The target was a universal stress protein from Pseudomonadota, possibly a single domain of the full protein.

Target sequence: MFKNVLLAVDLNHDASWKKALPVAIANCKSTGARLHVVMVMPDFGMTIVATQFPKDFAKKLRDETERHLKEFVDKHVTPAIDAKYAVLAGGTVYELILRYAEQHSIDLIIMAAYRPDFKTFLLGPNAERVARHAKASVLVVRE

The starting design was an 85-residue minibinder: GEKLEEKIEEFKEESYEYMDKIQSYETLIFNISDLLPKDEFSQKILKVLRAKAKEAYEKFEKFEEERLKEIEELEEEEEEEEEEN

Co-folded model of the target and the binder:
Amino acid sequence: MFKNVLLAVDLNHDASWKKALPVAIANCKSTGARLHVVMVMPDFGMTIVATQFPKDFAKKLRDETERHLKEFVDKHVTPAIDAKYAVLAGGTVYELILRYAEQHSIDLIIMAAYRPDFKTFLLGPNAERVARHAKASVLVVRE
Amino acid sequence: GEKLEEKIEEFKEESYEYMDKIQSYETLIFNISDLLPKDEFSQKILKVLRAKAKEAYEKFEKFEEERLKEIEELEEEEEEEEEEN
Repeated sequence: MFKNVLLAVDLNHDASWKKALPVAIANCKSTGARLHVVMVMPDFGMTIVATQFPKDFAKKLRDETERHLKEFVDKHVTPAIDAKYAVLAGGTVYELILRYAEQHSIDLIIMAAYRPDFKTFLLGPNAERVARHAKASVLVVRE
Repeated sequence: GEKLEEKIEEFKEESYEYMDKIQSYETLIFNISDLLPKDEFSQKILKVLRAKAKEAYEKFEKFEEERLKEIEELEEEEEEEEEEN
């Protein structure tokens, strides 16, 4: 049985969670697992962009992004599930998901197959890389 | 063969670098435009980010087109070598 379930979401694109979120909820309800809803925010360390942002702007954006994710979880995840949420930063999407999964003893990662407009790939680049490198089980939800 | 598989893997790894950069710009654009007040400073930053996103997309499309042609040529070379044997 899975004890800690991670759902990766991209709130910019409903396809990233529209089917995957119900799957994660059903799994956690049936097993009593804790649900971790994670979202990645880009690193402001991209040099040219960082020099144009005042220091407090990056913090403000992160705070508002975290508030947005909290509202999403409050709206869509039943209180019967022990849910955590986190905005991850400081790396690429797949690396941050893998790092969080190891740090929090995640034993199941759920992500949508969604992404992107790139004709040459059957899975999104993040789902492929997570599935390739994860120690946890990975469930990729297709549309 | 081995040359084709290596070329495809290189294409995937290079593609991921473009995709990561594009995704970063798009996420910043969305979060700033959706979550922060529309003021002169935010609009200036969005203009820069949108230009960078467009540039990254254009570079990726050109890269993708060139690499897929190289892969097709390598596939044809391997087929011709097999037919000669």

Its two helices lay across an extended site. At one end, the target presented Phe118, Thr120, Phe121 and Pro125 beside the charged Glu128, Arg129 and Arg132. At the other lay Phe57, Leu61, Thr65 and His68, with Leu11 and Asn12 on a nearby loop. All structures and changes in binding described here came from computation, not experiment. Mutations always refer to the binder, and each variant was compared with its parent, the best design up to that point.

## Variant 1

Asp20Tyr + Asn31Tyr + Glu64Gln scored below the starting design. On the binder's first helix, Tyr31 packed against the target's Met39 and Thr65, which asparagine had only grazed. However, Tyr20 gave up a salt bridge to target Arg129, and Gln64, on the second helix, lost the hydrogen bond to target Thr120. These losses may have outweighed the new packing.

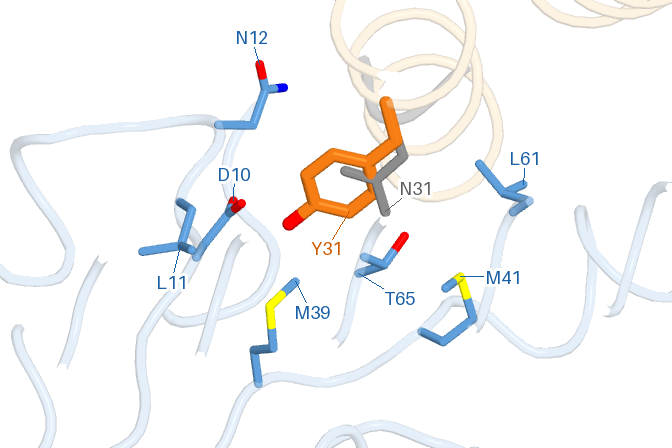
Asn31Tyr is shown near target Met39 and Thr65, with the old side chain gray, the new one orange and target residues blue. Only one of the repeated predictions is pictured each time, with dashes for its possible hydrogen bonds; some don't hold up in repeat predictions, and the text doesn't count them.

## Variant 2

Tyr16Arg + Phe30Leu + Phe41Met + Glu64Leu ranked lower than the parent. Tyr16 had covered the target's Phe121, Pro125 and Arg129. Arginine paired with target Glu128 but abandoned that packing and brought positive charge near target Arg132, probably a poor exchange. Leu64 could not hydrogen-bond to target Thr120.

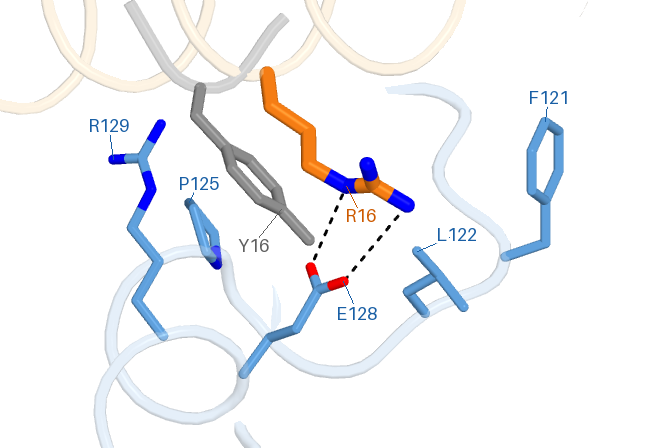
Tyr16Arg is shown with target Phe121, Pro125, Glu128 and Arg129.

## Variant 3

Glu2Lys + Phe11Met + Asn31Leu + Glu73Lys scored above the parent and replaced it. Leu31 settled against the target's Leu61 and Thr65, putting a hydrophobic side chain where a polar one had made little contact. This was the likeliest source of the gain, although it was not tested alone. Met11 lost phenylalanine's contact with target Thr120, and neither lysine engaged the target steadily.

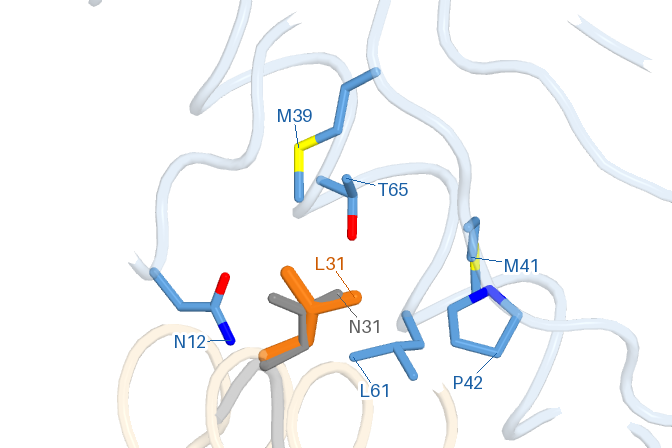
Asn31Leu is shown with target Met41, Leu61 and Thr65.

## Variant 4

Met19Phe + Leu35Tyr + Ala53Leu ranked higher and became the new parent. Phe19 kept methionine's partners on the target, Phe118, Phe121 and Pro125, while Tyr35 kept leucine's, Glu64, Thr65 and His68. Leu53 made no steady target contact. The two rings may have fitted these partly aromatic surfaces more closely, but their contributions could not be separated.

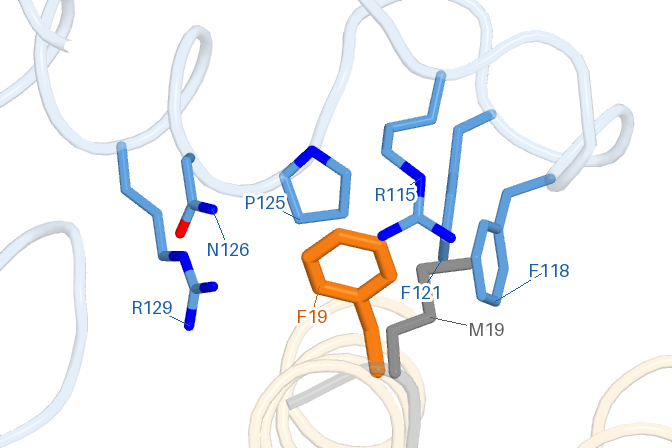
Met19Phe is shown with target Phe118, Phe121 and Pro125.

## Variant 5

Ile22Leu + Ser24Tyr + Phe30Ser scored below the parent. Tyr24 added packing with target Thr47 and a hydrogen bond to the backbone of target Asp43. Meanwhile, Leu22 lost contact with target Phe118, and Ser30 no longer reached target Leu11. The additions apparently did not repay the lost hydrophobic contacts.

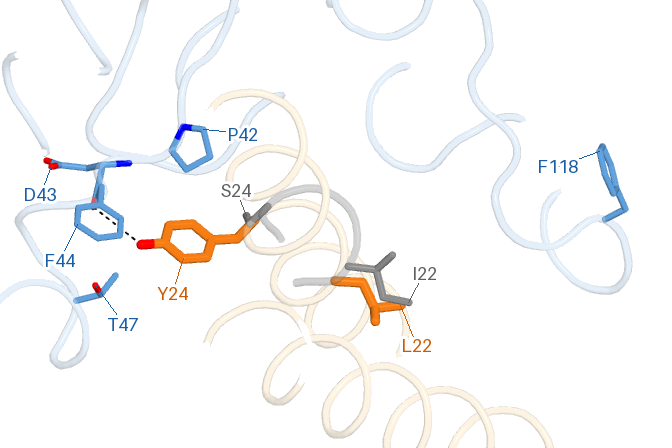
Ser24Tyr and Ile22Leu are shown with target Pro42, Asp43, Thr47 and Phe118.

## Variant 6

Ile32Leu + Phe60Arg + Glu64Gln also ranked lower. Leu32 kept target Phe57 but lost Leu61. On the second helix, Arg60 gave up phenylalanine's packing against target Phe118 and Phe121, and Gln64 left target Thr120. Binder Phe19 lost both target rings too, suggesting that this whole aromatic cluster had loosened.

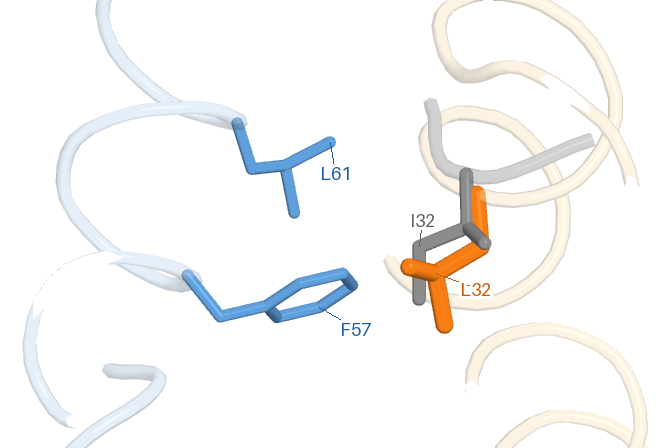
Ile32Leu is shown with target Phe57 and Leu61.

## Variant 7

Leu31Val + Phe41Leu + Glu64Pro fell below the parent in the ranking. The shorter Val31 touched target Leu61 but not Thr65, whereas Leu41 retained its predecessor's partners and added target Phe53. Pro64 lost the bond to target Thr120 and, lacking a backbone amide hydrogen, may have strained the second helix.

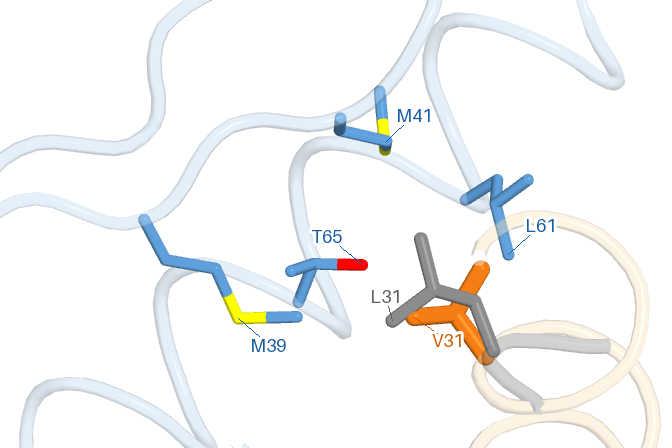
Leu31Val is shown with target Leu61 and Thr65.

## Variant 8

Phe19Met + Phe30Asp + Leu36Met scored lower than the parent. Met19 touched the same target residues as the ring it replaced. Asp30 lost target Leu11, a neighbor poorly suited to a carboxylate, and Met36, in the binder's loop, lost target Glu64. Thinner packing was a plausible cause.

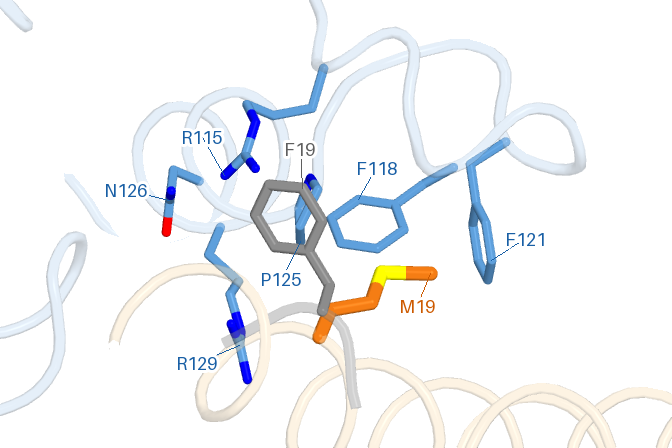
Phe19Met is shown with target Phe118, Phe121 and Pro125.

## Variant 9

Ser15Val + Tyr35Arg + Phe41Tyr ranked far below the parent. Arg35 formed salt bridges with the target's Glu64 and Glu71 but left Thr65. Tyr41 lost target Phe57. Val15 reached target Phe118, yet binder Phe19 lost target Phe121, perhaps through crowding. Surface salt bridges compete with water and may have been poor compensation for aromatic packing.

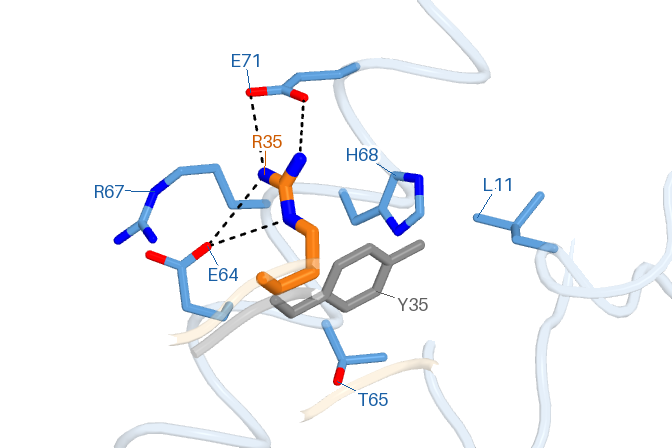
Tyr35Arg is shown with target Glu64, Thr65, His68 and Glu71.

## Variant 10

Glu9Asp + Phe19Leu + Tyr35Leu + Phe41Asn scored below the parent. The shorter Asp9 lost the salt bridge to target Arg132. Polar Asn41 only brushed target Pro54, where phenylalanine had packed against both Pro54 and Phe57. Both leucines kept the partners of the rings they replaced, though probably with less surface buried.

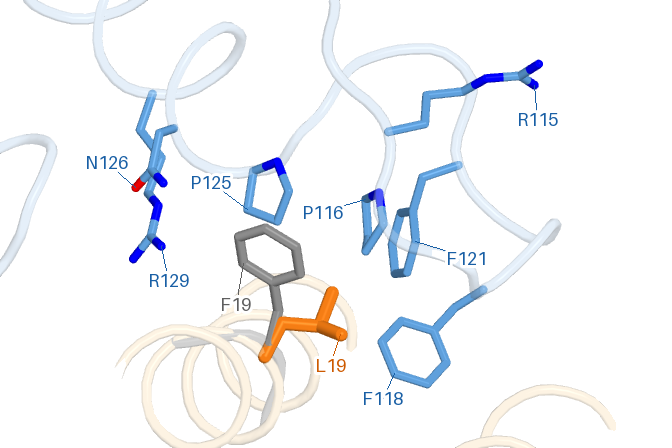
Phe19Leu is shown with target Phe118, Phe121 and Pro125.

## Variant 11

Tyr16Phe + Phe19Met + Leu36Met + Phe60Val ranked much lower than the parent. Phe16, lacking the hydroxyl, lost target Arg129, and Met36 again lost target Glu64. Val60 scarcely reached target Phe118 and left Phe121. Removing the binder's rings at both 19 and 60 probably left these target phenylalanines poorly covered.

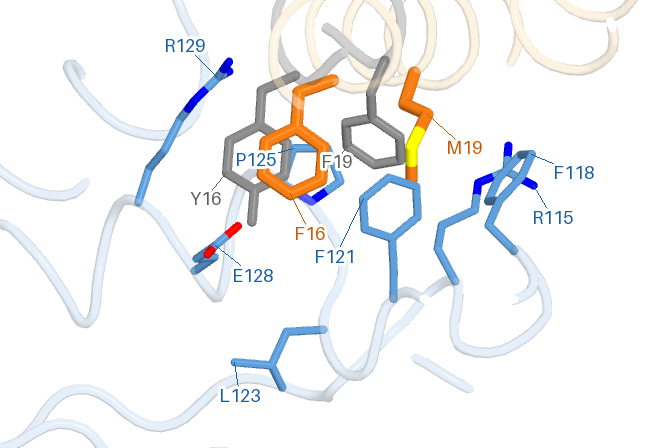
Tyr16Phe and Phe19Met are shown with target Phe118, Phe121, Pro125 and Arg129.

## Variant 12

Lys12Gln + Phe19Leu + Glu64Asp scored beneath the parent. Gln12 packed against target Phe121 and removed a positive charge near target Arg132, but sacrificed the salt bridge to target Glu128. Leu19 kept the same neighbors. Asp64 preserved glutamate's charge yet lost target Thr120, suggesting that side-chain length mattered there.

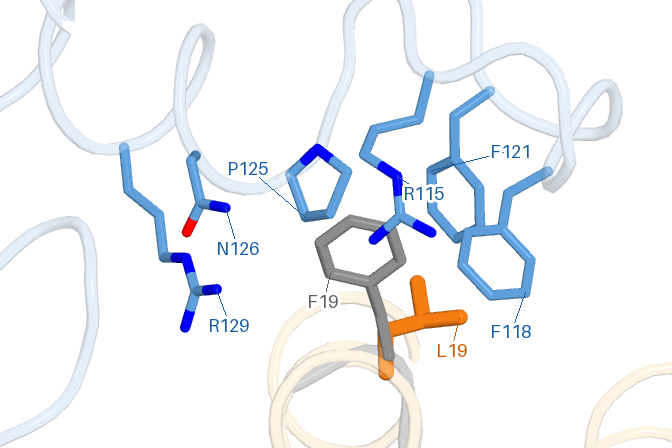
Phe19Leu is shown with target Phe118, Phe121 and Pro125.

## Variant 13

Phe30His + Leu31Phe + Tyr57Trp ranked lower than the parent. Phe31 extended leucine's contacts to the target's Asn12, Met39 and Met41, and Trp57 stayed on target Phe118. His30 lost target Leu11, while binder Leu28 and Phe41 lost target Pro42 and Phe57, respectively. The larger side chain at 31 may have displaced neighboring packing.

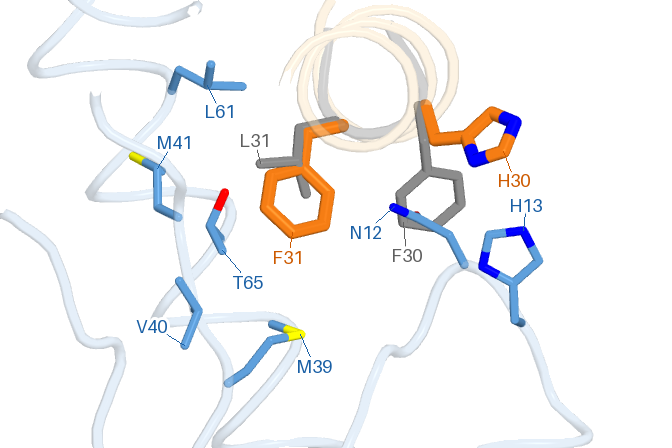
Leu31Phe and Phe30His are shown with target Asn12, Met39, Met41, Leu61 and Thr65.

## Variant 14

Phe30Ile + Tyr35Trp + Leu68Phe scored below the parent. Trp35 added packing with the target's Leu11 and Met39 and a hydrogen bond to its His68, while binder Phe68 remained on target Thr120. Ile30 lost target Leu11, and binder Leu31 lost target Thr65. With gains beside losses, the contacts did not clearly explain the result.

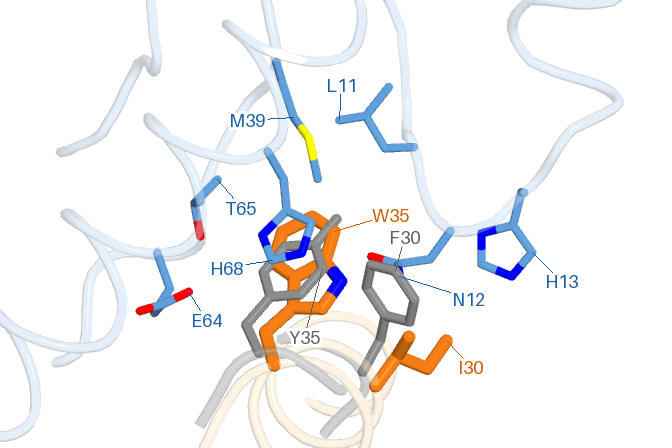
Tyr35Trp and Phe30Ile are shown with target Leu11, Asn12, Met39 and His68.

## Variant 15

Ser15Ala + Phe19Met + Tyr35Leu + Glu64Arg ranked far lower than the parent. Ala15 stayed on target Phe121, and Met19 and Leu35 kept their partners, but Arg64 hardly touched target Thr120. The drop may have reflected losing that hydrogen bond together with both rings acquired in variant 4.

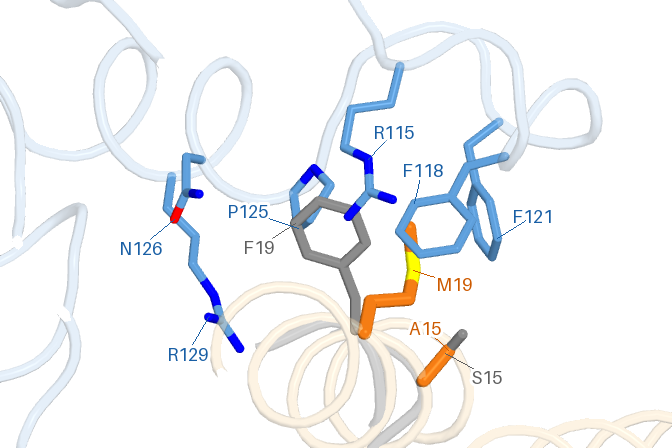
Phe19Met and Ser15Ala are shown with target Phe118, Phe121 and Pro125.

## Variant 16

Tyr16Val + Phe30Ser + Phe60Trp scored well below the parent. Val16 lost the target's Pro125 and Glu128, and Ser30 lost its Leu11. Trp60, despite its size, kept only target Phe118, and binder Glu64 lost its bond to target Thr120. Packing had apparently deteriorated in both regions of the site.

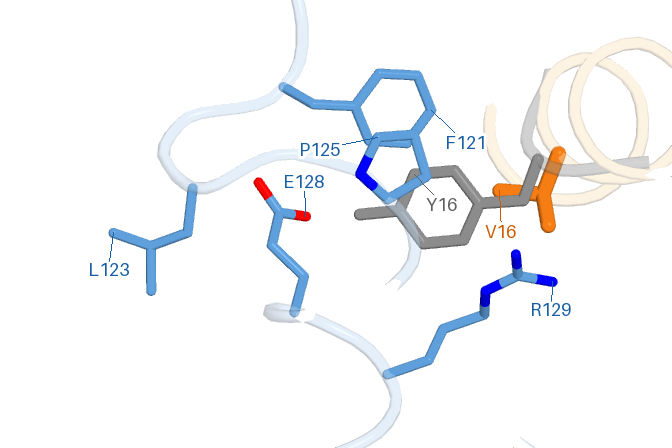
Tyr16Val is shown with target Phe121, Pro125, Glu128 and Arg129.

## The final design

Variant 4 was the best overall. It carried Glu2Lys + Phe11Met + Met19Phe + Asn31Leu + Leu35Tyr + Ala53Leu + Glu73Lys and ranked far above the starting design, with a confidently predicted interface.

Final sequence: GKKLEEKIEEMKEESYEYFDKIQSYETLIFLISDYLPKDEFSQKILKVLRAKLKEAYEKFEKFEEERLKEIEKLEEEEEEEEEEN

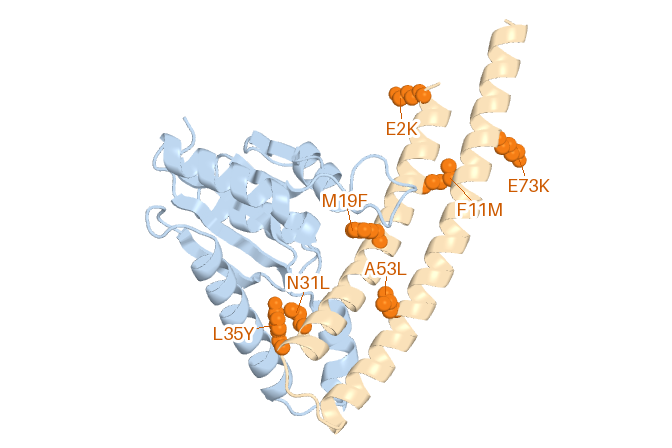
The final complex is shown with the target pale blue, the binder pale orange and side chains that differ from the start as orange spheres.

Because mutations came in groups, preferences at single positions remained inferences. The predictions favored binder rings at Tyr16, Phe19 and Phe60, packed around the target's Phe118, Phe121 and Pro125. At the other end, they favored the aliphatic Leu31, Ile32 and Leu36 around target Leu61, flanked by Phe30 on target Leu11, Tyr35 on target His68 and Phe41 on target Pro54 and Phe57.

Among polar contacts, the favored design kept binder Glu64 hydrogen-bonded to target Thr120. Its acidic residues at 9, 13, 20 and 26 paired with the target's arginines, and its Lys12 with target Glu128.

The predictions disfavored variants that replaced binder Glu64 or Phe30, exchanged interface rings for small or charged side chains, or shortened Glu9. Greater bulk was no remedy, since variants with a ring at 31 or tryptophan at 35, 57 or 60 all ranked lower.